Target, a LysR family transcriptional regulator from Pseudomonadota: MLEGVTLNQLRTSIAAVDEGSFSAAGRKLRRARSVVSQTLANLEAQLGVKLFDRSARYPRLTEEGRSLLADARAVADHIDGFKARARAMKEGLEPELAKVLRAKW

Starting design, a 76-residue minibinder: MSEKAEIARKVLRKIEEEGKESRRWILRYLEKAAEAGNPATARILLAMYRELNEEMEEFAGELIEIIEKAEEEEED

The target site is mostly helical. Its nonpolar side chains include L10, L47, L68, V75, I79 and F82, and its charged ones include R11, D71, K83 and R85. All structures and binding effects here are computed, and none has been tested by experiment.

Each candidate mutates the parent sequence, the best binder so far.

## Candidate 1: K4R

Problem: What does K4R do in the binder's first helix?

Solution: K4R is predicted to be advantageous and is carried forward. The starting design has no reliably modeled placement, whereas R4 rests against target L97, V100 and L101. Arginine's broad, flat end may offer more packing surface, though there are no earlier contacts to compare.

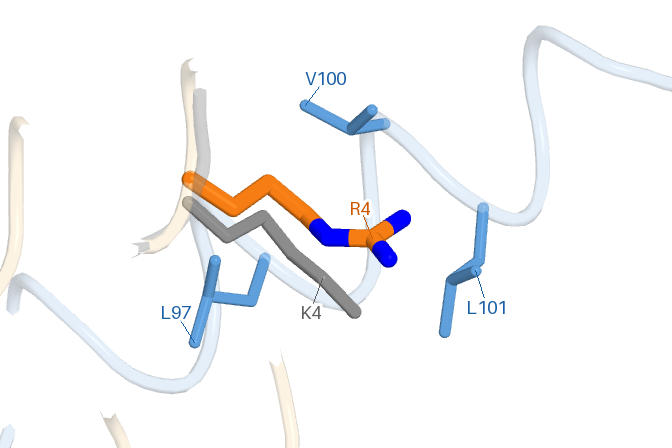
K4R beside target L97, V100 and L101 (blue), with the old side chain (gray) overlaid on the pose of the new one (orange). Dashes in these pictures mark polar contacts in a single prediction; a bond that most other predictions lack is treated as absent in the text.

## Candidate 2: I44S

Problem: How does I44S, in the second helix, affect binding?

Solution: Predicted affinity decreases sharply, so the parent sequence stays. Binder I44 sits among target V5, L10, L47 and L68, and with serine the model finds no convincing complex. A small polar side chain probably leaves this hydrophobic cluster unfilled.

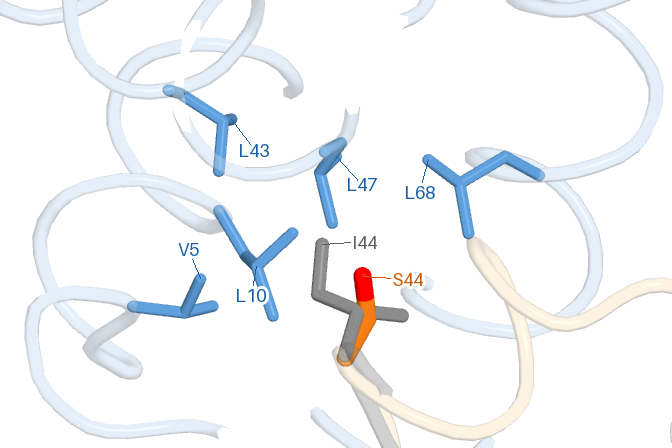
I44S with target V5, L10, L47 and L68.

## Candidate 3: W25Y

Problem: W25Y exchanges aromatic residues in the first helix. What follows?

Solution: The candidate is predicted to bind much more tightly and becomes the parent sequence. Y25 keeps tryptophan's contacts with target V75 and H78 but gives up A74. Elsewhere, binder E51 gains salt bridges to target R11 and K83, and binder F59 reaches target R87. The smaller ring may let the whole binder settle more closely.

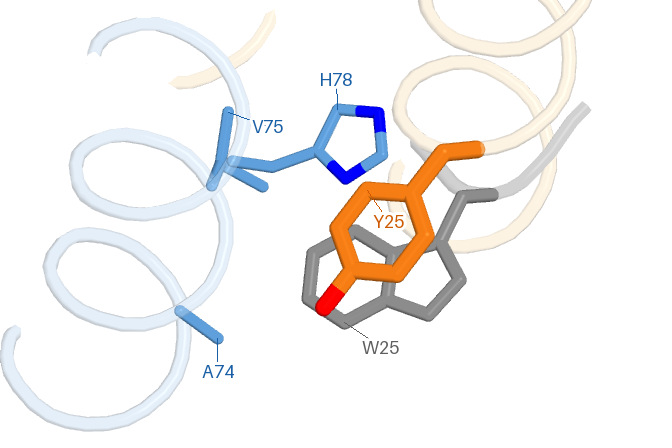
W25Y with target A74, V75 and H78.

## Candidate 4: G19M

Problem: What happens when G19M adds a side chain to the first helix?

Solution: Predicted affinity is about the same, and glycine stays. Methionine lies against target F82, which glycine only grazes, and binder F59 gains target K90. Losses may offset this: binder I15 leaves target F82, and binder E51 and E55 each lose an interaction with target K83.

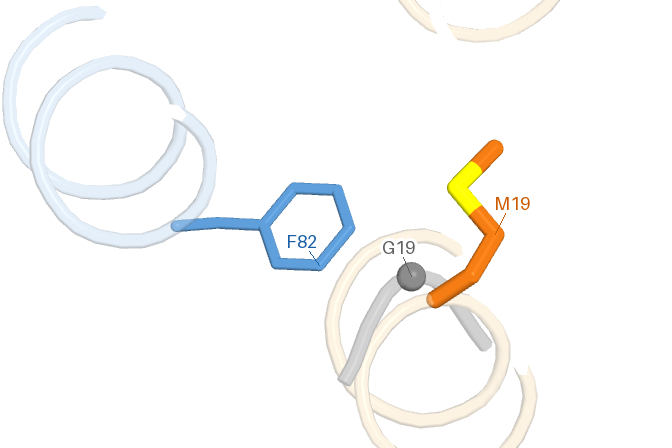
G19M with target F82.

## Candidate 5: I26F

Problem: I26F puts a ring in the first helix. How does it fare?

Solution: It scores far below the parent sequence and is dropped. Binder I26 fits against target V75 and I79, while the mutant has no dependable binding pose. Both side chains are hydrophobic, so the ring's size or shape is the likely difficulty.

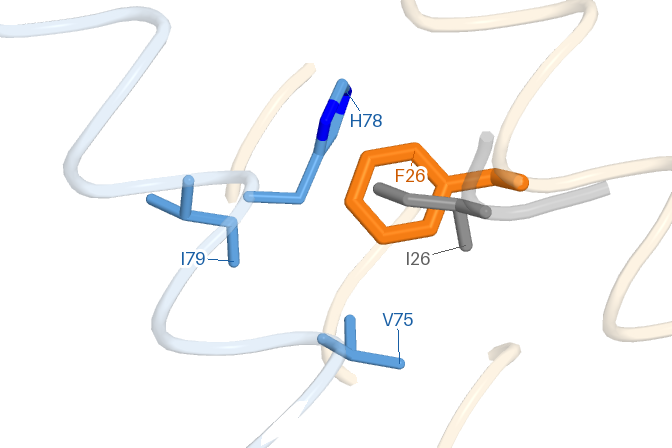
I26F with target V75, H78 and I79.

## Candidate 6: M48L

Problem: What is the effect of M48L in the second helix?

Solution: M48L is expected to enhance affinity and is kept. Both residues contact target L10, A72, V75, A76 and I79, and binder L63 now meets target K90. Leucine may cover the same patch with less flexibility to lose on binding.

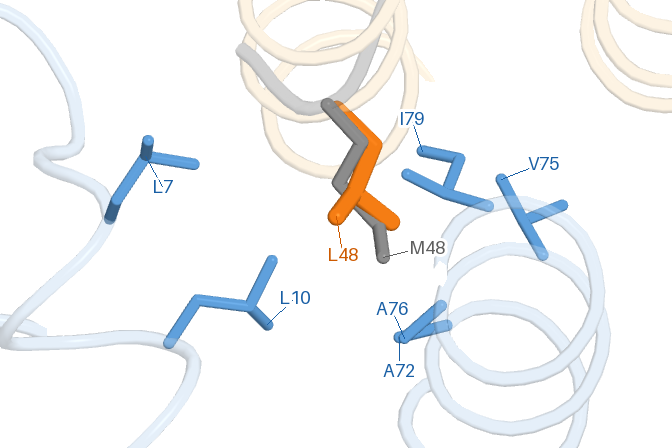
M48L with target L10, A72, V75, A76 and I79.

## Candidate 7: R4K, Y25L, A40Y, A47R

Problem: How do R4K, Y25L, A40Y and A47R act together across both helices?

Solution: They are predicted to be severely damaging, and none is kept. In the parent sequence, R4 contacts target L97, V100 and L101, and binder Y25 contacts target V75 and H78. Binder A40 meets target L47 and V49, and binder A47 meets target V5. The mutant cannot be placed with confidence. Enlarging the alanines may crowd the interface, but no single mutation can be blamed.

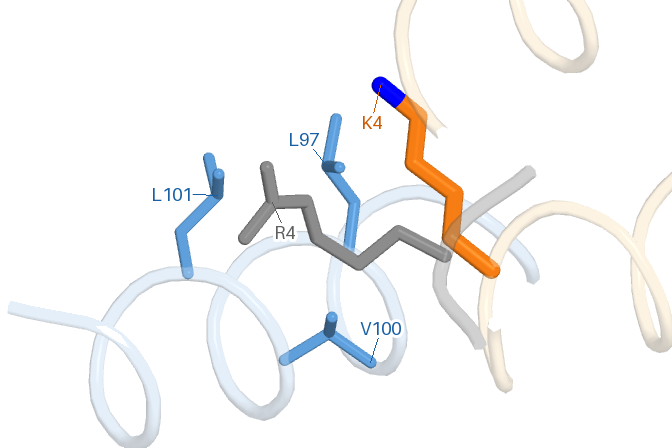
R4K with target L97, V100 and L101.

## Candidate 8: E18M

Problem: E18M removes a charge from the first helix. What results?

Solution: The mutation is predicted to be tolerated, without a gain, so E18 remains. Glutamate touches target F82 and forms a salt bridge with R85; methionine packs against target F82, R85 and M89. The added packing plausibly compensates for the lost charge pair.

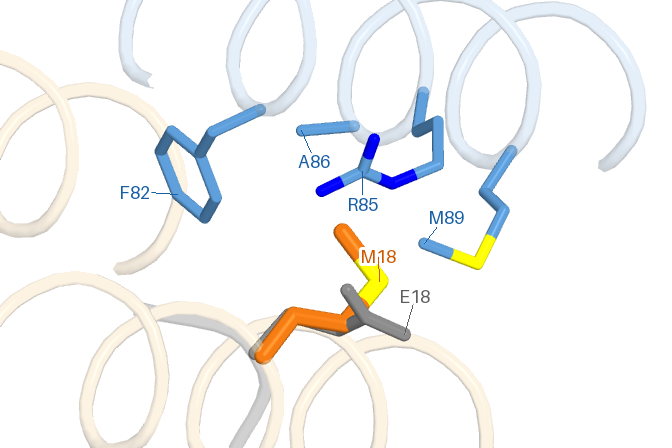
E18M with target F82, R85 and M89.

## Candidate 9: K14G

Problem: What does removing a first-helix side chain with K14G do?

Solution: The candidate scores about level with the parent sequence, which is retained. Lysine's contact with target M89 nearly vanishes, and binder R4 and A8 lose some packing. New salt bridges, from binder E3 to target K104 and binder R4 to target E94, may balance this.

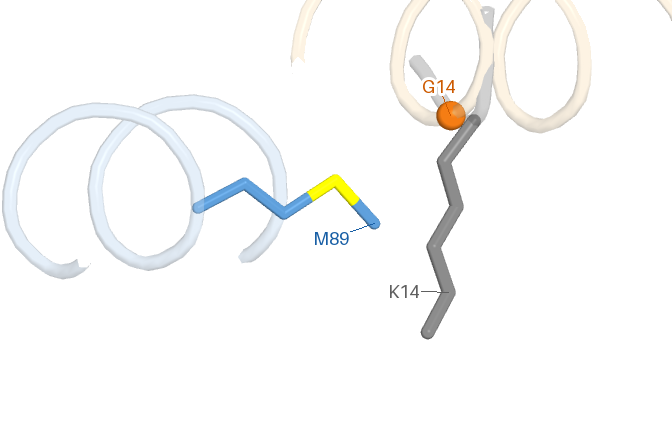
K14G with target M89.

## Candidate 10: T41S

Problem: T41S trims a methyl group from the second helix. How does binding respond?

Solution: Predicted affinity hardly changes, and T41S is not adopted. Threonine only brushes target L68 and D71, and serine brushes L68, so the methyl group probably contributes little.

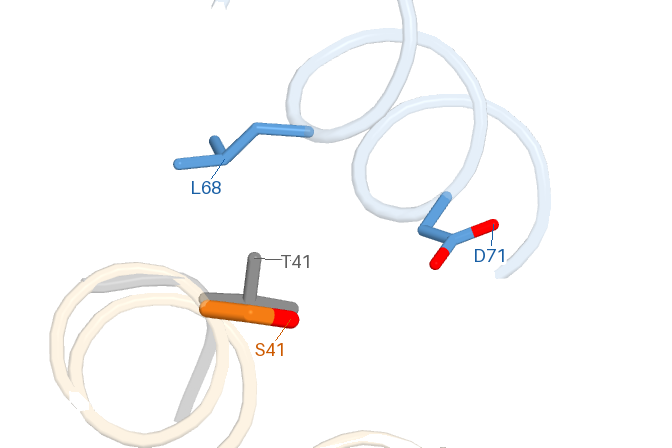
T41S with target L68 and D71.

## Candidate 11: T41A, L45F, E55A, M56V

Problem: What comes of combining T41A, L45F, E55A and M56V in the second helix?

Solution: Predicted affinity increases, and all four enter the parent sequence. F45 keeps leucine's contact with target V75 and adds D71. Binder A41 still grazes target L68, and binder V56, like methionine, meets target F82. Binder A55 loses glutamate's salt bridge to target K83 but stays against it.

Binder E51 and F59 gain packing against target K83, and E51 against target I79, while binder E3 and R4 lose contacts around target V100. A closer fit of the second helix may outweigh the losses, though the credit cannot be divided among the mutations.

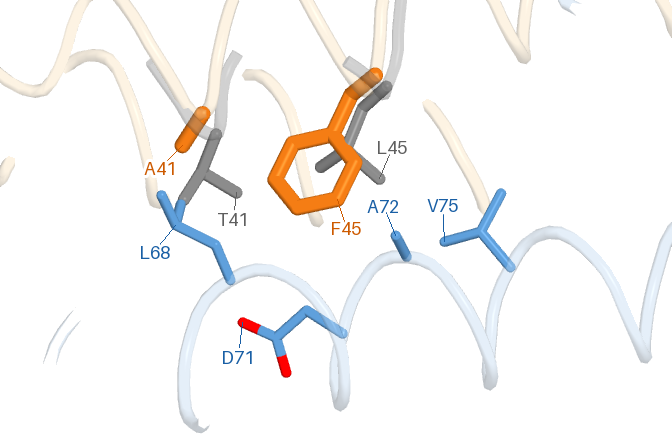
L45F and T41A with target L68, D71, A72 and V75.

## Candidate 12: E18M

Problem: How does E18M behave in this new parent sequence?

Solution: Again predicted affinity is essentially unchanged, and glutamate stays. Methionine keeps target F82 and trades the R85 salt bridge for packing against M89, apparently an even exchange.

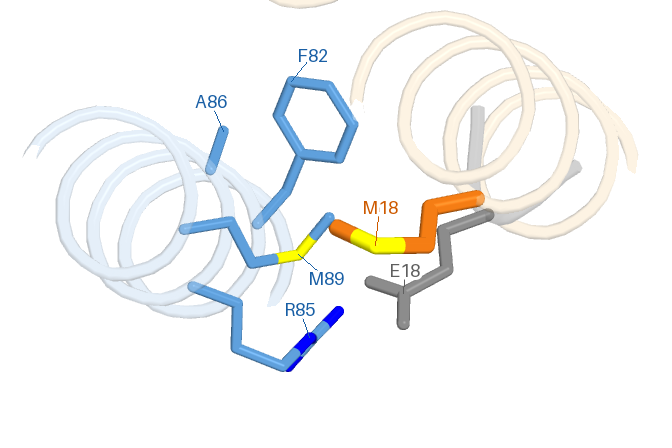
E18M with target F82, R85, A86 and M89.

## Candidate 13: I15N, A40V, A41E, L48I

Problem: What is the joint effect of I15N, A40V, A41E and L48I, spanning both helices?

Solution: The candidate is predicted to bind far more weakly and is discarded. Binder I15 packs against target F82 and A86, whereas asparagine scarcely reaches F82. Binder V40 loses target V49, and binder E41 brings a negative charge near target D71, whose salt bridge with binder K32 disappears. Binder I48 adds target L7 to leucine's contacts. Lost packing and charge repulsion are plausible causes, but neither is isolated.

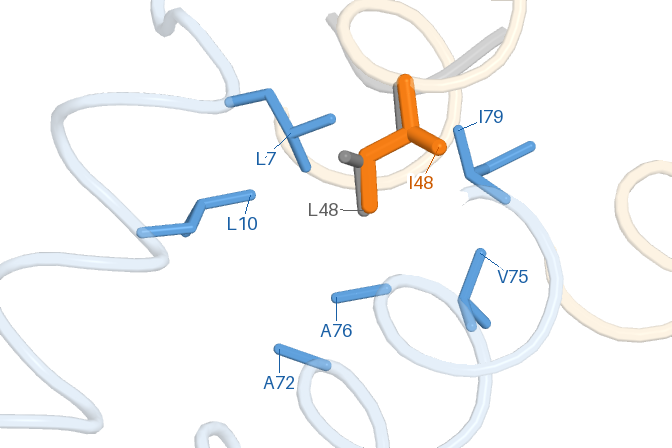
L48I with target L7, L10, V75 and I79.

## Candidate 14: E73A

Problem: What does E73A do near the binder's C terminus?

Solution: It is predicted to be neutral and is not kept. Neither residue contacts the target consistently, which probably explains the result. Elsewhere, binder E3 gains target K104 and binder I15 loses target F82.

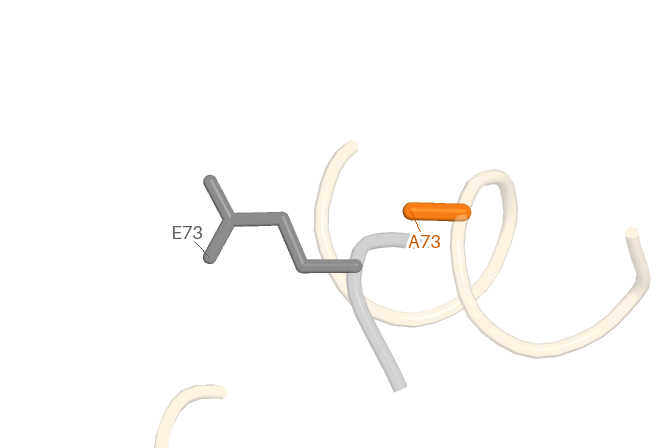
E73A, with no target residue near enough to draw.

## Candidate 15: A41L

Problem: A41L enlarges a second-helix side chain. What is the outcome?

Solution: A41L is expected to reduce affinity, so alanine stays. Leucine makes fuller contact with target L68, but neighboring binder A40 loses target V49. Since threonine and serine perform alike here, the position seems to suit small residues, with leucine perhaps pushing the helix away.

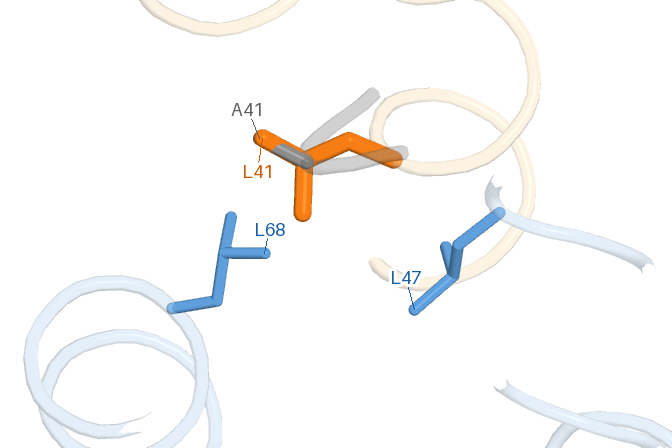
A41L with target L47 and L68.

## Candidate 16: F45Y, A47S, E51D, F59A

Problem: How do F45Y, A47S, E51D and F59A fare together in the second helix?

Solution: The candidate scores below the parent sequence and is set aside. Y45 and S47 keep their predecessors' packing and add hydrogen bonds to target D71 and the V5 backbone, respectively. The shorter binder D51 hydrogen-bonds to the target L7 backbone but loses glutamate's packing and its salt bridges to target R11 and K83. Binder A59 only grazes target A86, where phenylalanine covers K83, A86 and R87. These losses probably outweigh the new hydrogen bonds, although the individual effects are unknown.

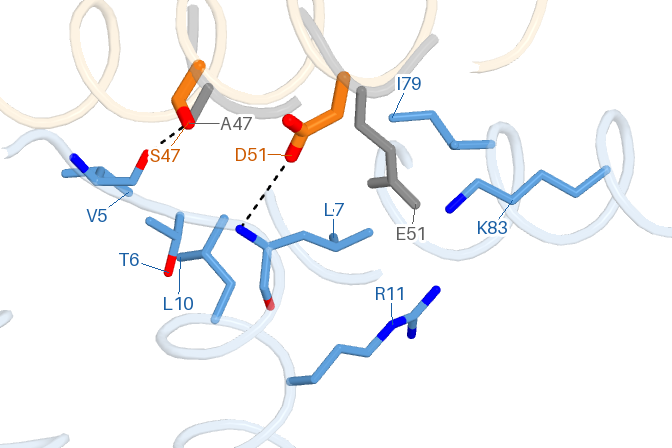
E51D and A47S with target V5, L7, R11, I79 and K83.

## Candidate 17: Y29H

Problem: What changes with Y29H in the first helix?

Solution: Predicted affinity holds roughly steady, and tyrosine stays. Histidine keeps target V75 but loses D71, and binder K32 loses its salt bridge to that aspartate. Binder L48 gains target A76. These D71 contacts may therefore be dispensable.

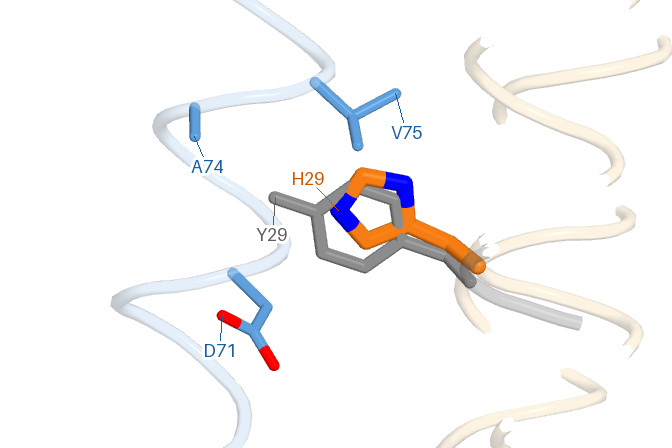
Y29H with target D71, A74 and V75.

## The final design and what the target wants

Candidate 11 is the best overall and is predicted to bind far more tightly than the start, with a confidently modeled interface. It carries K4R, W25Y, T41A, L45F, M48L, E55A and M56V.

Final sequence: MSERAEIARKVLRKIEEEGKESRRYILRYLEKAAEAGNPAAARIFLALYRELNEAVEEFAGELIEIIEKAEEEEED

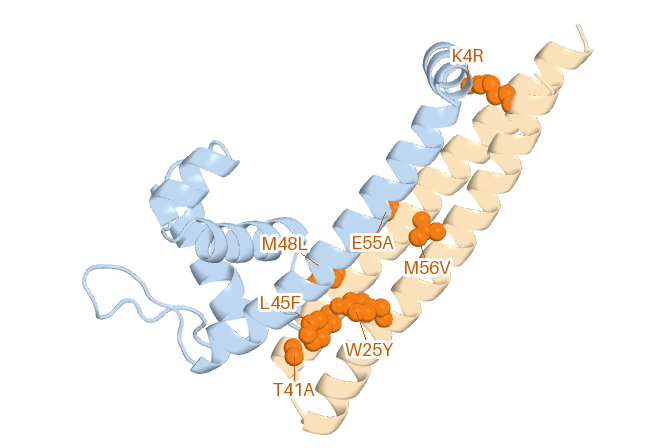
The final complex, with the target pale blue, the binder pale orange and side chains that differ from the start as orange spheres.

The predictions favor branched aliphatic residues at binder positions 26, 44 and 48, covering target L10, L47, L68, V75 and I79. In the binder, they prefer tyrosine to tryptophan at 25 and arginine to lysine at 4, although R4 later loses much of its packing. Combined mutations suggest, less firmly, keeping binder I15 against target F82, binder E51 between target R11 and K83, and binder F59 against target A86 and R87.

Binder positions 14, 18, 19, 29 and 73 tolerate the substitutions tried. The predictions favor a small residue at 41 and, more tentatively, alanine at 40 and 47. They argue against serine at 44, phenylalanine at 26 and leucine at 41, and possibly against placing a negative charge beside target D71.